# Mutating a nanobody against ribosomal protein bS6

The target is small ribosomal subunit protein bS6 from unclassified Caldilineaceae.

Target sequence: MGRVQTRGRSGGLMSADTRTYELVYVLPPELRDLELENAHQEVLQVIDRNDGKIVFENSWGIRKLAYPIDKKTEGHYTMLHIDLDPSKVVDVERLLNLSENVMRYLIIRDPVA

Starting nanobody, numbered sequentially along the chain: DVQLVESGGGSVQAGGSLRLSCAASGKPISDFLMGWFRQAPGKEREGVAAGSALLGVTYYADSVKGRFTVSLDNAENTVYLQMNSLKPEDTALYYCAAYDTSKRFYVDFGEMDYWGQGTQVTVSS

Predicted structure:
């Protein structure tokens, strides 16, 4: 987990107004090699198109779900820390909901740690 | 109609352990991100730990990492907080909270949907 980056400017000034979010997303377990990389890049492009910045990325590999999604019991988990304007979160949600390869995601503002 | 009931609080000496339970009713815990919060006298309530029953992901405040563990039991519809190596500064009223993630996958810890009544943890030196 290790690395935390601040917004880069003092809060409350007229600089960019971003917040740090943790995004966990799950891709289908059958994706491999190029298809898996392309699916990862599609998620990163959703963030980039909304002027988000990825400050930390960790691949957790294949992990199990507590219950099946689309008959799949596991998937490729990725965790991102992103800096994003709060007004853009709804657009990121919308695009992730439309993404065919994203089985599930969770966006958390100001995670407990 | 969702209710959260904490139990397991009490008094313990520093270095000891306690296990808190939060029994949920009304909806399965797999619909929620379940969180533990605490509030010491004269301080603001703070997040301690959280977990998604569906994704099996957990989150911890830096002050408790390595000492506290969240676990989620879908069959009993209960979330637990195992608290080891307790310190006097862990003394607080501990709350269970839930954020409904069944249809929206964005969580703001400042806006939990449901709260329990709290259970007191007191750690003496």
């Amino acid at each position: 987990m290790g690395r935390v980056q601040t917004r880069g400017r003092s809060g409350g000034l007229m600089s960019a107004d971003t917040r740090t979010y943790e995004l966990v997303y799950v891709l289908p377990p059958e994706l491999r090699d190029l298809e898996l990389e392309n699916a990862h890049q599609e998620v990163l492009q959703v963030i980039d198109r909304n002027d988000g910045k990825i400050v930390f990325e960790n691949s957790w590999g294949i992990r199990k779900l507590a219950y099946p999604i689309d008959k799949k019991t596991e998937g490729h988990y990725t965790m991102l820390h992103i800096d994003l304007d709060p007004s853009k979160v709804v657009d990121v949600e919308r695009l992730l909901n439309l993404s065919e390869n994203v089985m599930r995601y969770l966006i958390i503002r100001d995670p407990v740690a | 109609d969702v209710q959260l009931v904490e139990s397991g609080g009490g008094s313990v000496q520093a270095g000891g352990s306690l296990r808190l339970s939060c029994a949920a009713s009304g909806k399965p815990i797999s619909d929620f991100l379940m969180g533990w919060f605490r509030q010491a006298p004269g301080k603001e309530r703070e997040g301690v730990a959280a977990g998604s029953a569906l994704l099996g992901v957990t989150y911890y405040a830096d002050s408790v990492k390595g000492r506290f563990t969240v676990s989620l039991d879908n069959a009993e519809n209960t979330v637990y907080l195992q608290m080891n190596s307790l310190k006097p500064e862990d003394t607080a009223l501990y709350y269970c909270a839930a954020y409904d993630t069944s249809k929206r996958f964005y969580v703001d810890f400042g806006e939990m949907d449901y709260w329990g009544q709290g259970t007191q943890v007191t750690v003496s030196s």

Every structure and binding outcome here comes from computation rather than experiment.

## CDR2 and CDR1

Binder V57, in CDR2, rests against target W60. Would the nanobody bind better or worse after V57→W?

Prediction: Worse, apparently, so the starting design remains the parent sequence. W57 touches target E22, V24, W60 and I108 and hydrogen-bonds to E22. These added contacts do not explain the decline, though the ring may be too bulky.

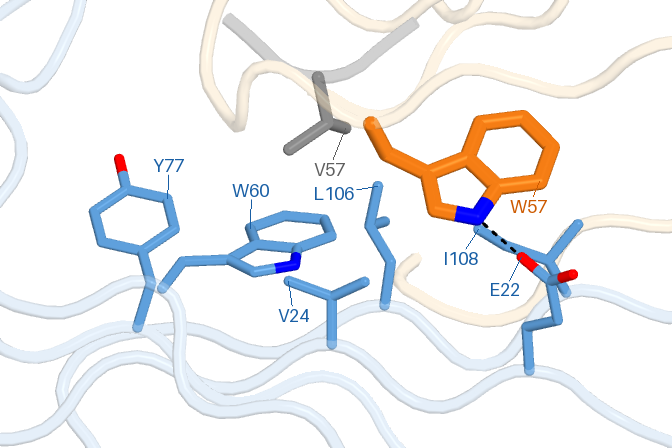
V57→W is shown near target E22, V24, W60 and I108, with the old side chain gray, the new one orange and target residues blue. Each close-up shows one of several predicted models, with close polar atoms joined by dashes; the description keeps to bonds found in a majority of the models.

Binder L54 touches target L65, Y67 and R104 and shares a backbone hydrogen bond with target A66. If L54→W and V57→M were the only differences from the parent sequence, would binding remain the same?

Prediction: No, it would decrease, and both are dropped. W54 lies against target R104 and L106 without the A66 bond, while M57 finds no lasting partner. Either mutation could be responsible.

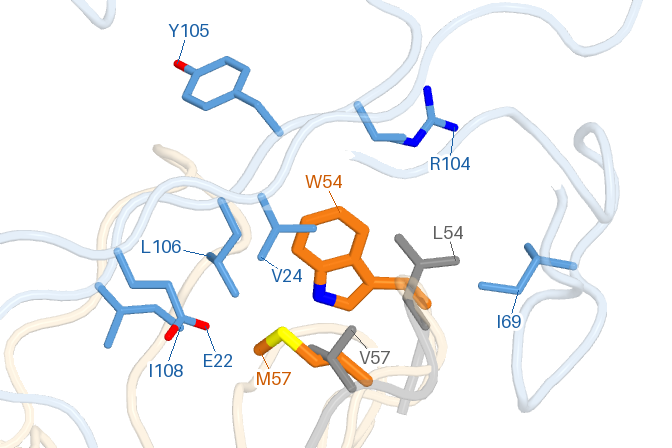
L54→W and V57→M appear with target V24, R104 and L106.

Binder D31, in CDR1, has no stable target contact, and S52, in CDR2, only grazes target L106. Does combining D31→E with S52→Y make the binder less effective?

Prediction: No, about equally effective; neither is kept. E31 remains unengaged, while Y52 meets target L106 and hydrogen-bonds to target R104. Binder L55 and V107 lose contact with target L106 and I108, respectively, perhaps cancelling the gain.

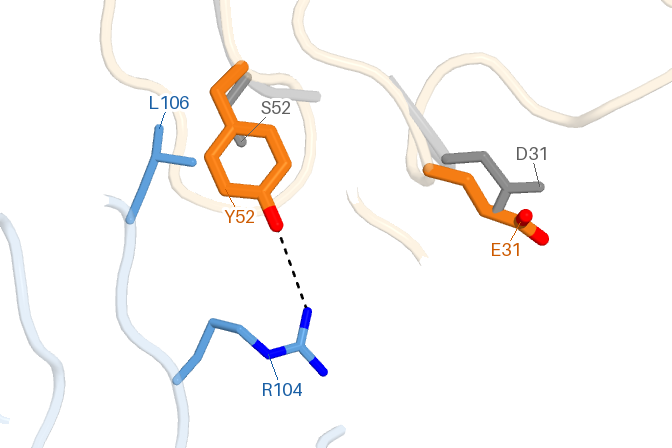
S52→Y and D31→E are drawn with target R104 and L106.

## CDR3 and the target helix

Binder R104 forms a salt bridge with E93 on a target helix. What happens to binding in the R104→I mutant?

Prediction: It likely falls sharply, so arginine stays. I104 makes no persistent contact, and binder Y106 also parts from target E93. The charge pair, which isoleucine cannot supply, appears important.

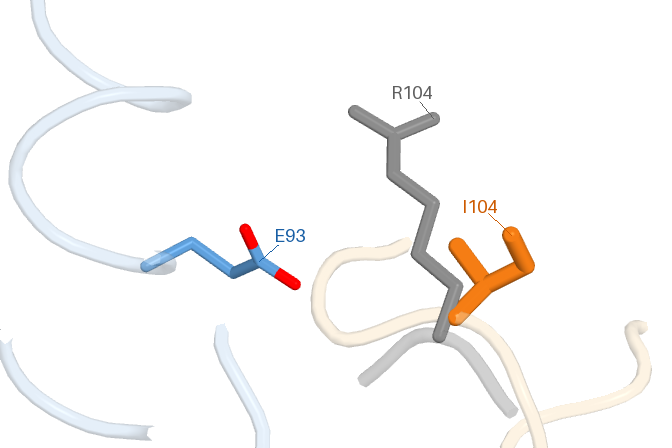
Binder R104→I is shown beside target E93.

## Target W60 and Y67

Back at binder V57, which leans on target W60, can you tell whether V57→L improves affinity?

Prediction: Yes, affinity improves, and this mutant becomes the parent sequence. L57 keeps target W60 and reaches target V24, although binder V107 loses target I108. Leucine plausibly spans this hydrophobic patch better than valine, without tryptophan's bulk.

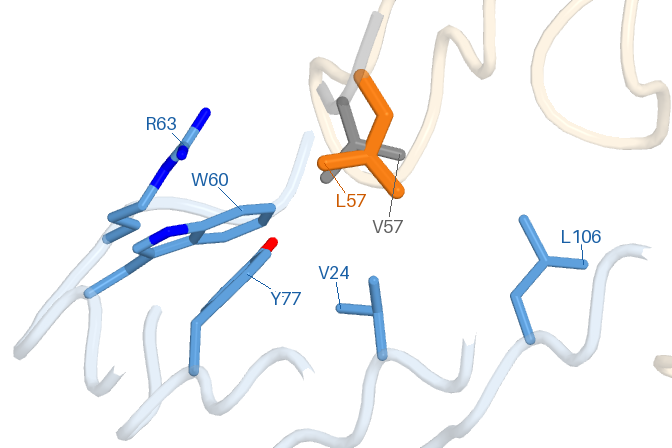
V57→L appears among target V24, W60 and Y77.

Binder S30, in CDR1, sits against Y67 in a target loop. Would binding be better or worse after S30→L?

Prediction: Better, and the mutation joins the parent sequence. L30 touches the same tyrosine, while binder L54 loses target L65. A larger nonpolar side chain may suit the aromatic ring better than a small hydroxyl does.

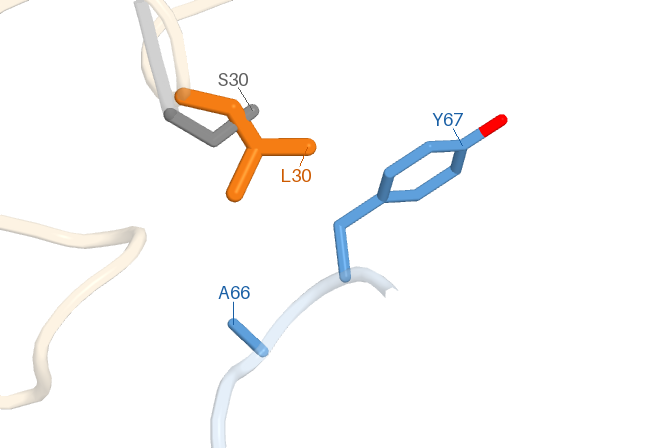
S30→L is drawn next to target A66 and Y67.

## Along CDR3

Binder Y106 contacts target Y21, V89, I107 and R109. If Y106→L were the only change to the parent sequence, would binding remain the same?

Prediction: Yes, roughly, and tyrosine is retained. L106 keeps target Y21, V89 and I107 and trades R109 for E93. Binder V107 gains hydrophobic contacts while binder R104 loses its salt bridge, so gains and losses may balance.

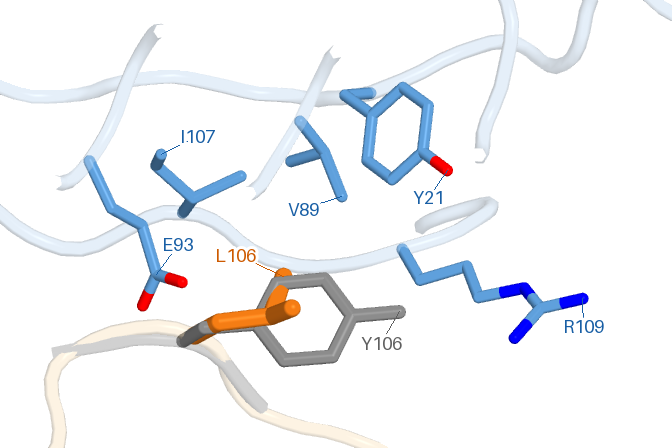
Y106→L is shown with target Y21, V89, E93, I107 and R109.

Binder G110 has no regular partner on the target. Does G110→N render the binder less effective?

Prediction: No, about equally effective, and the parent sequence stands. N110 is just as unengaged, probably because it lies too far from the target.

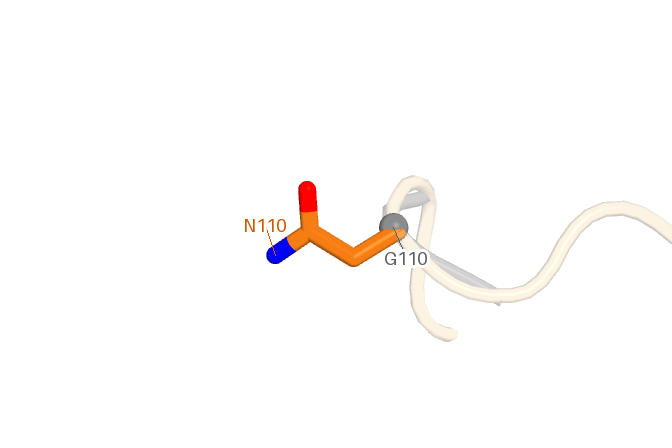
G110→N appears with no target residue near enough to draw.

## Around target L106 and I108

In the current parent sequence, binder S52 makes no consistent target contact. What happens to binding with S52→Y alone?

Prediction: It likely stays put, so serine remains. Y52 contacts target L106 as binder L55 loses it, and a few other contacts shift. The tyrosine may mostly take over surface that was already covered.

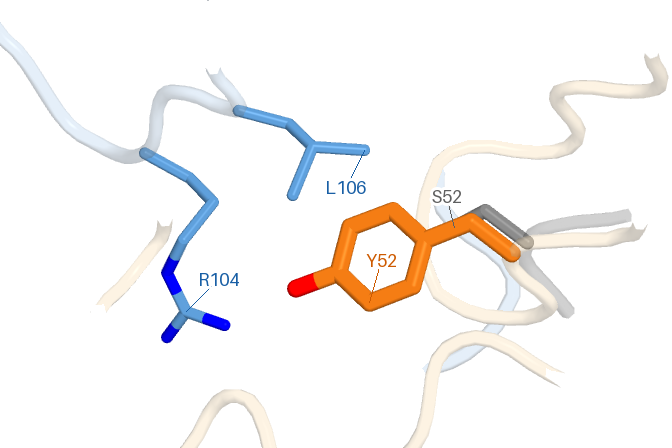
S52→Y is shown near target R104 and L106.

Binder L55, in CDR2, nestles against target Y77, R104 and L106, and its backbone hydrogen-bonds to that Y77. Would you say L55→I improves affinity?

Prediction: No, affinity drops steeply, and leucine stays. I55 keeps target Y77 and L106 and swaps R104 for V24, but binder L54 loses its backbone bond to target A66. Branching closer to the backbone may disturb how the loop sits.

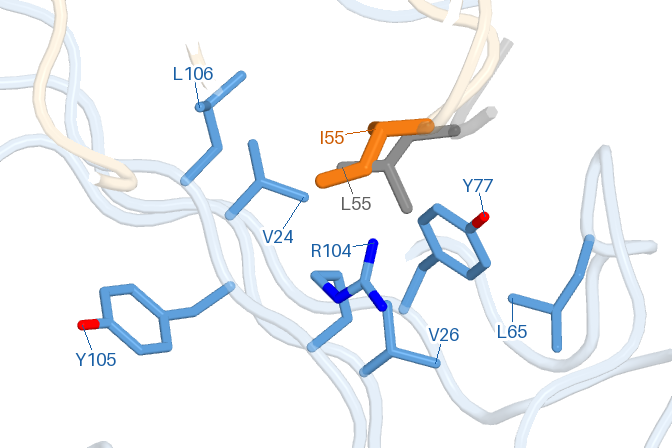
L55→I is drawn among target V24, Y77, R104 and L106.

Binder Y59, in CDR2, hydrogen-bonds to target E22 and touches target E22, I108 and V112. Binder T101, in CDR3, just brushes target L106. Would binding be better or worse after Y59→F with T101→V?

Prediction: Better, and both enter the parent sequence. F59 still touches target E22 and I108, without the hydrogen bond, and V101 settles onto target L106. Binder V107 regains target I108, binder F109 adds a backbone bond to target R109, and binder L30 leaves target Y67. Removing hydroxyls may suit this largely nonpolar surface, but neither mutation can be credited alone.

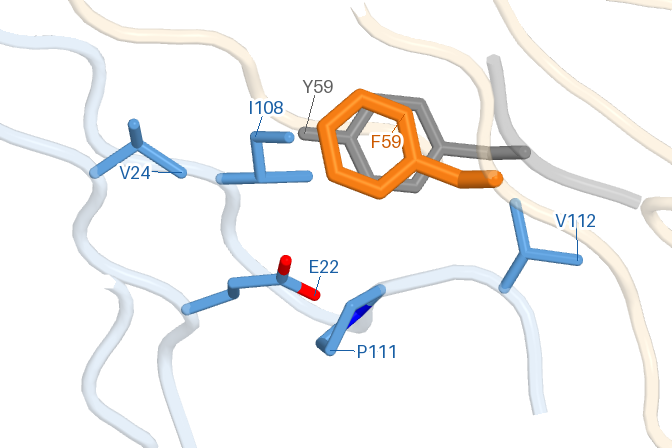
Y59→F appears with target E22, I108 and V112.

Binder L55 still lies against target Y77, R104 and L106. If L55→G were the only difference from the parent sequence, would binding remain the same?

Prediction: No, it would decrease greatly, and the mutant is discarded. No reliable bound arrangement emerges, so its contacts are unknown. Glycine presumably removes a hydrophobic anchor and loosens the loop.

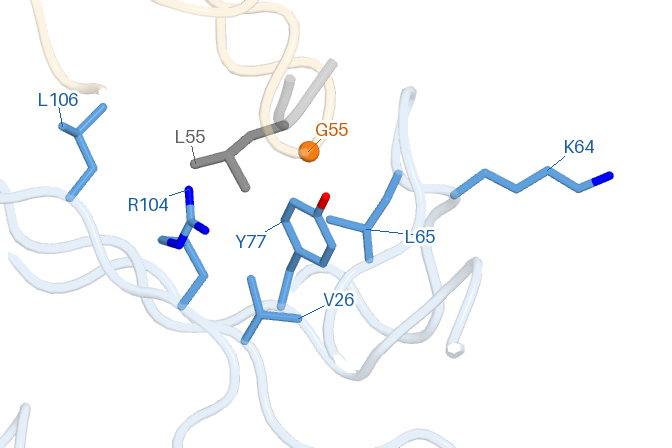
The L55→G mutant is overlaid on the parent's pose, near target Y77, R104 and L106.

## CDR2 and the CDR3 backbone pairing

Binder L57 touches target V24, W60 and Y77. Binder D108, in CDR3, rests on target R109, near the like charge of target D110. Does pairing L57→S with D108→P make the binder less effective?

Prediction: Yes, far less effective; neither is kept. S57 retains only target W60, P108 has no lasting contact, and binder G56 and F109 lose their backbone bonds to target R63 and R109. Reduced hydrophobic cover, proline's rigid backbone or both could be the cause.

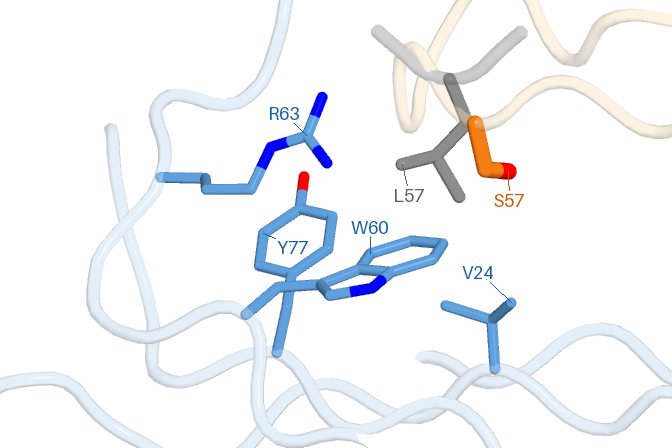
L57→S is shown with target V24, W60, R63 and Y77.

Binder V107 pairs its backbone with target I107 and R109 and presses against target I108. What happens to binding in the V107→S mutant?

Prediction: It likely goes down a long way, so valine stays. S107 keeps both backbone bonds but loses target I108. Binder V101 and F109 also lose contacts, though CDR1 gains some. Backbone pairing seems insufficient here without a nonpolar side chain.

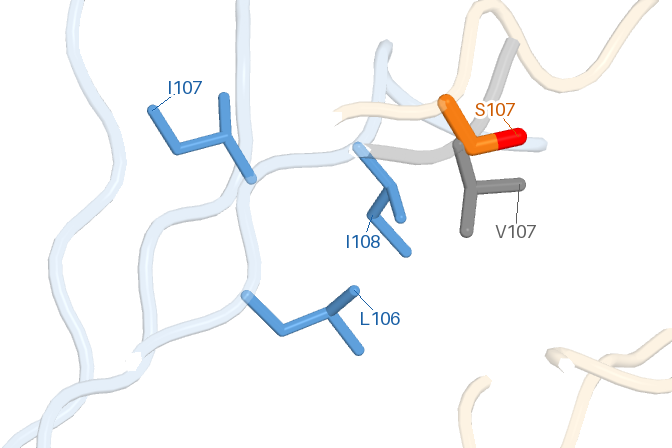
V107→S is drawn beside target L106, I107 and I108.

Binder L54 touches target Y67, and binder F105 touches target R104 and Y105; their backbones bond to target A66 and I107, respectively. Can you tell whether L54→S with F105→G improves affinity?

Prediction: No, affinity drops heavily, and both are rejected. Those backbone bonds survive, and S54 and G105 add hydrogen bonds to target R104 and E93, respectively. However, the phenyl ring's contacts vanish, as does binder G56's bond to target R63. The new polar contacts probably cannot replace the lost nonpolar bulk, though the two mutations' effects cannot be separated.

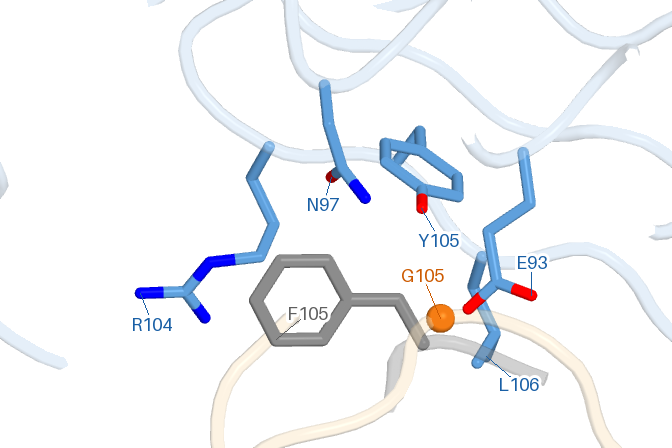
F105→G appears near target E93, R104 and Y105.

Binder L57 covers target V24, W60 and Y77. Would the nanobody bind better or worse after L57→N?

Prediction: Much worse, apparently, and leucine is retained. N57 touches target V24 and W60 and hydrogen-bonds to target E22, but CDR2 loses its backbone bonds to target A66, Y77 and R63. Since asparagine is close to leucine in size, polarity is the likelier problem.

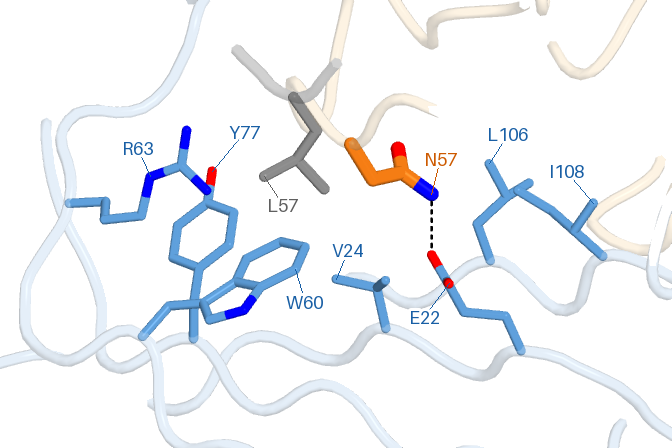
L57→N is shown among target E22, V24, W60, R63 and Y77.

## The whole interface

The best design carries S30→L, V57→L, Y59→F and T101→V. It is predicted to bind far better than the starting nanobody, with a confidently modelled interface.

Final sequence: DVQLVESGGGSVQAGGSLRLSCAASGKPILDFLMGWFRQAPGKEREGVAAGSALLGLTFYADSVKGRFTVSLDNAENTVYLQMNSLKPEDTALYYCAAYDVSKRFYVDFGEMDYWGQGTQVTVSS

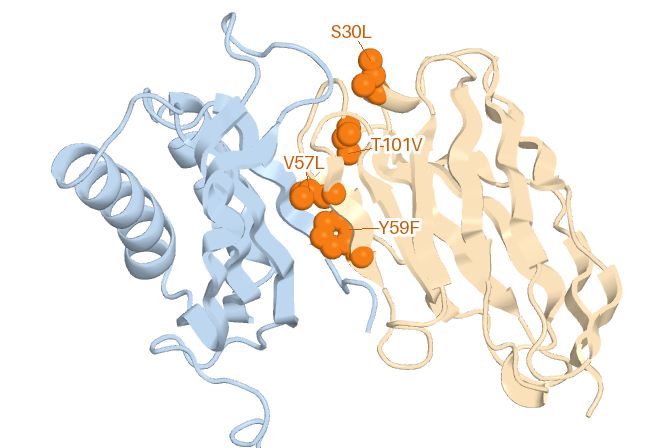
The final complex shows the target in pale blue, the binder in pale orange and the mutated side chains as orange spheres.

The predictions favor nonpolar side chains over the target's strands, supported by backbone hydrogen bonds. In CDR2, that means leucine at 55 against target Y77 and L106, and leucine at 57 against target V24 and W60, with binder residues 54 to 56 bonded through their backbones to target A66, Y77 and R63. Binder F59 and V101 are favored as a pair. Leucine is also favored at binder position 30, although its contact with target Y67 does not persist in the final model.

In CDR3, the predictions favor arginine at 104 for target E93 and valine at 107 for target I108, with the backbones of binder F105, V107 and F109 paired to target I107 and R109. The mutations tried at binder positions 31, 52, 106 and 110 make little predicted difference.

The models disfavor tryptophan or a polar residue at binder position 57, isoleucine or glycine at 55, serine at 107 and loss of the charge at 104. Replacing binder L54, F105 or D108 also looks risky, though each is changed only alongside another mutation.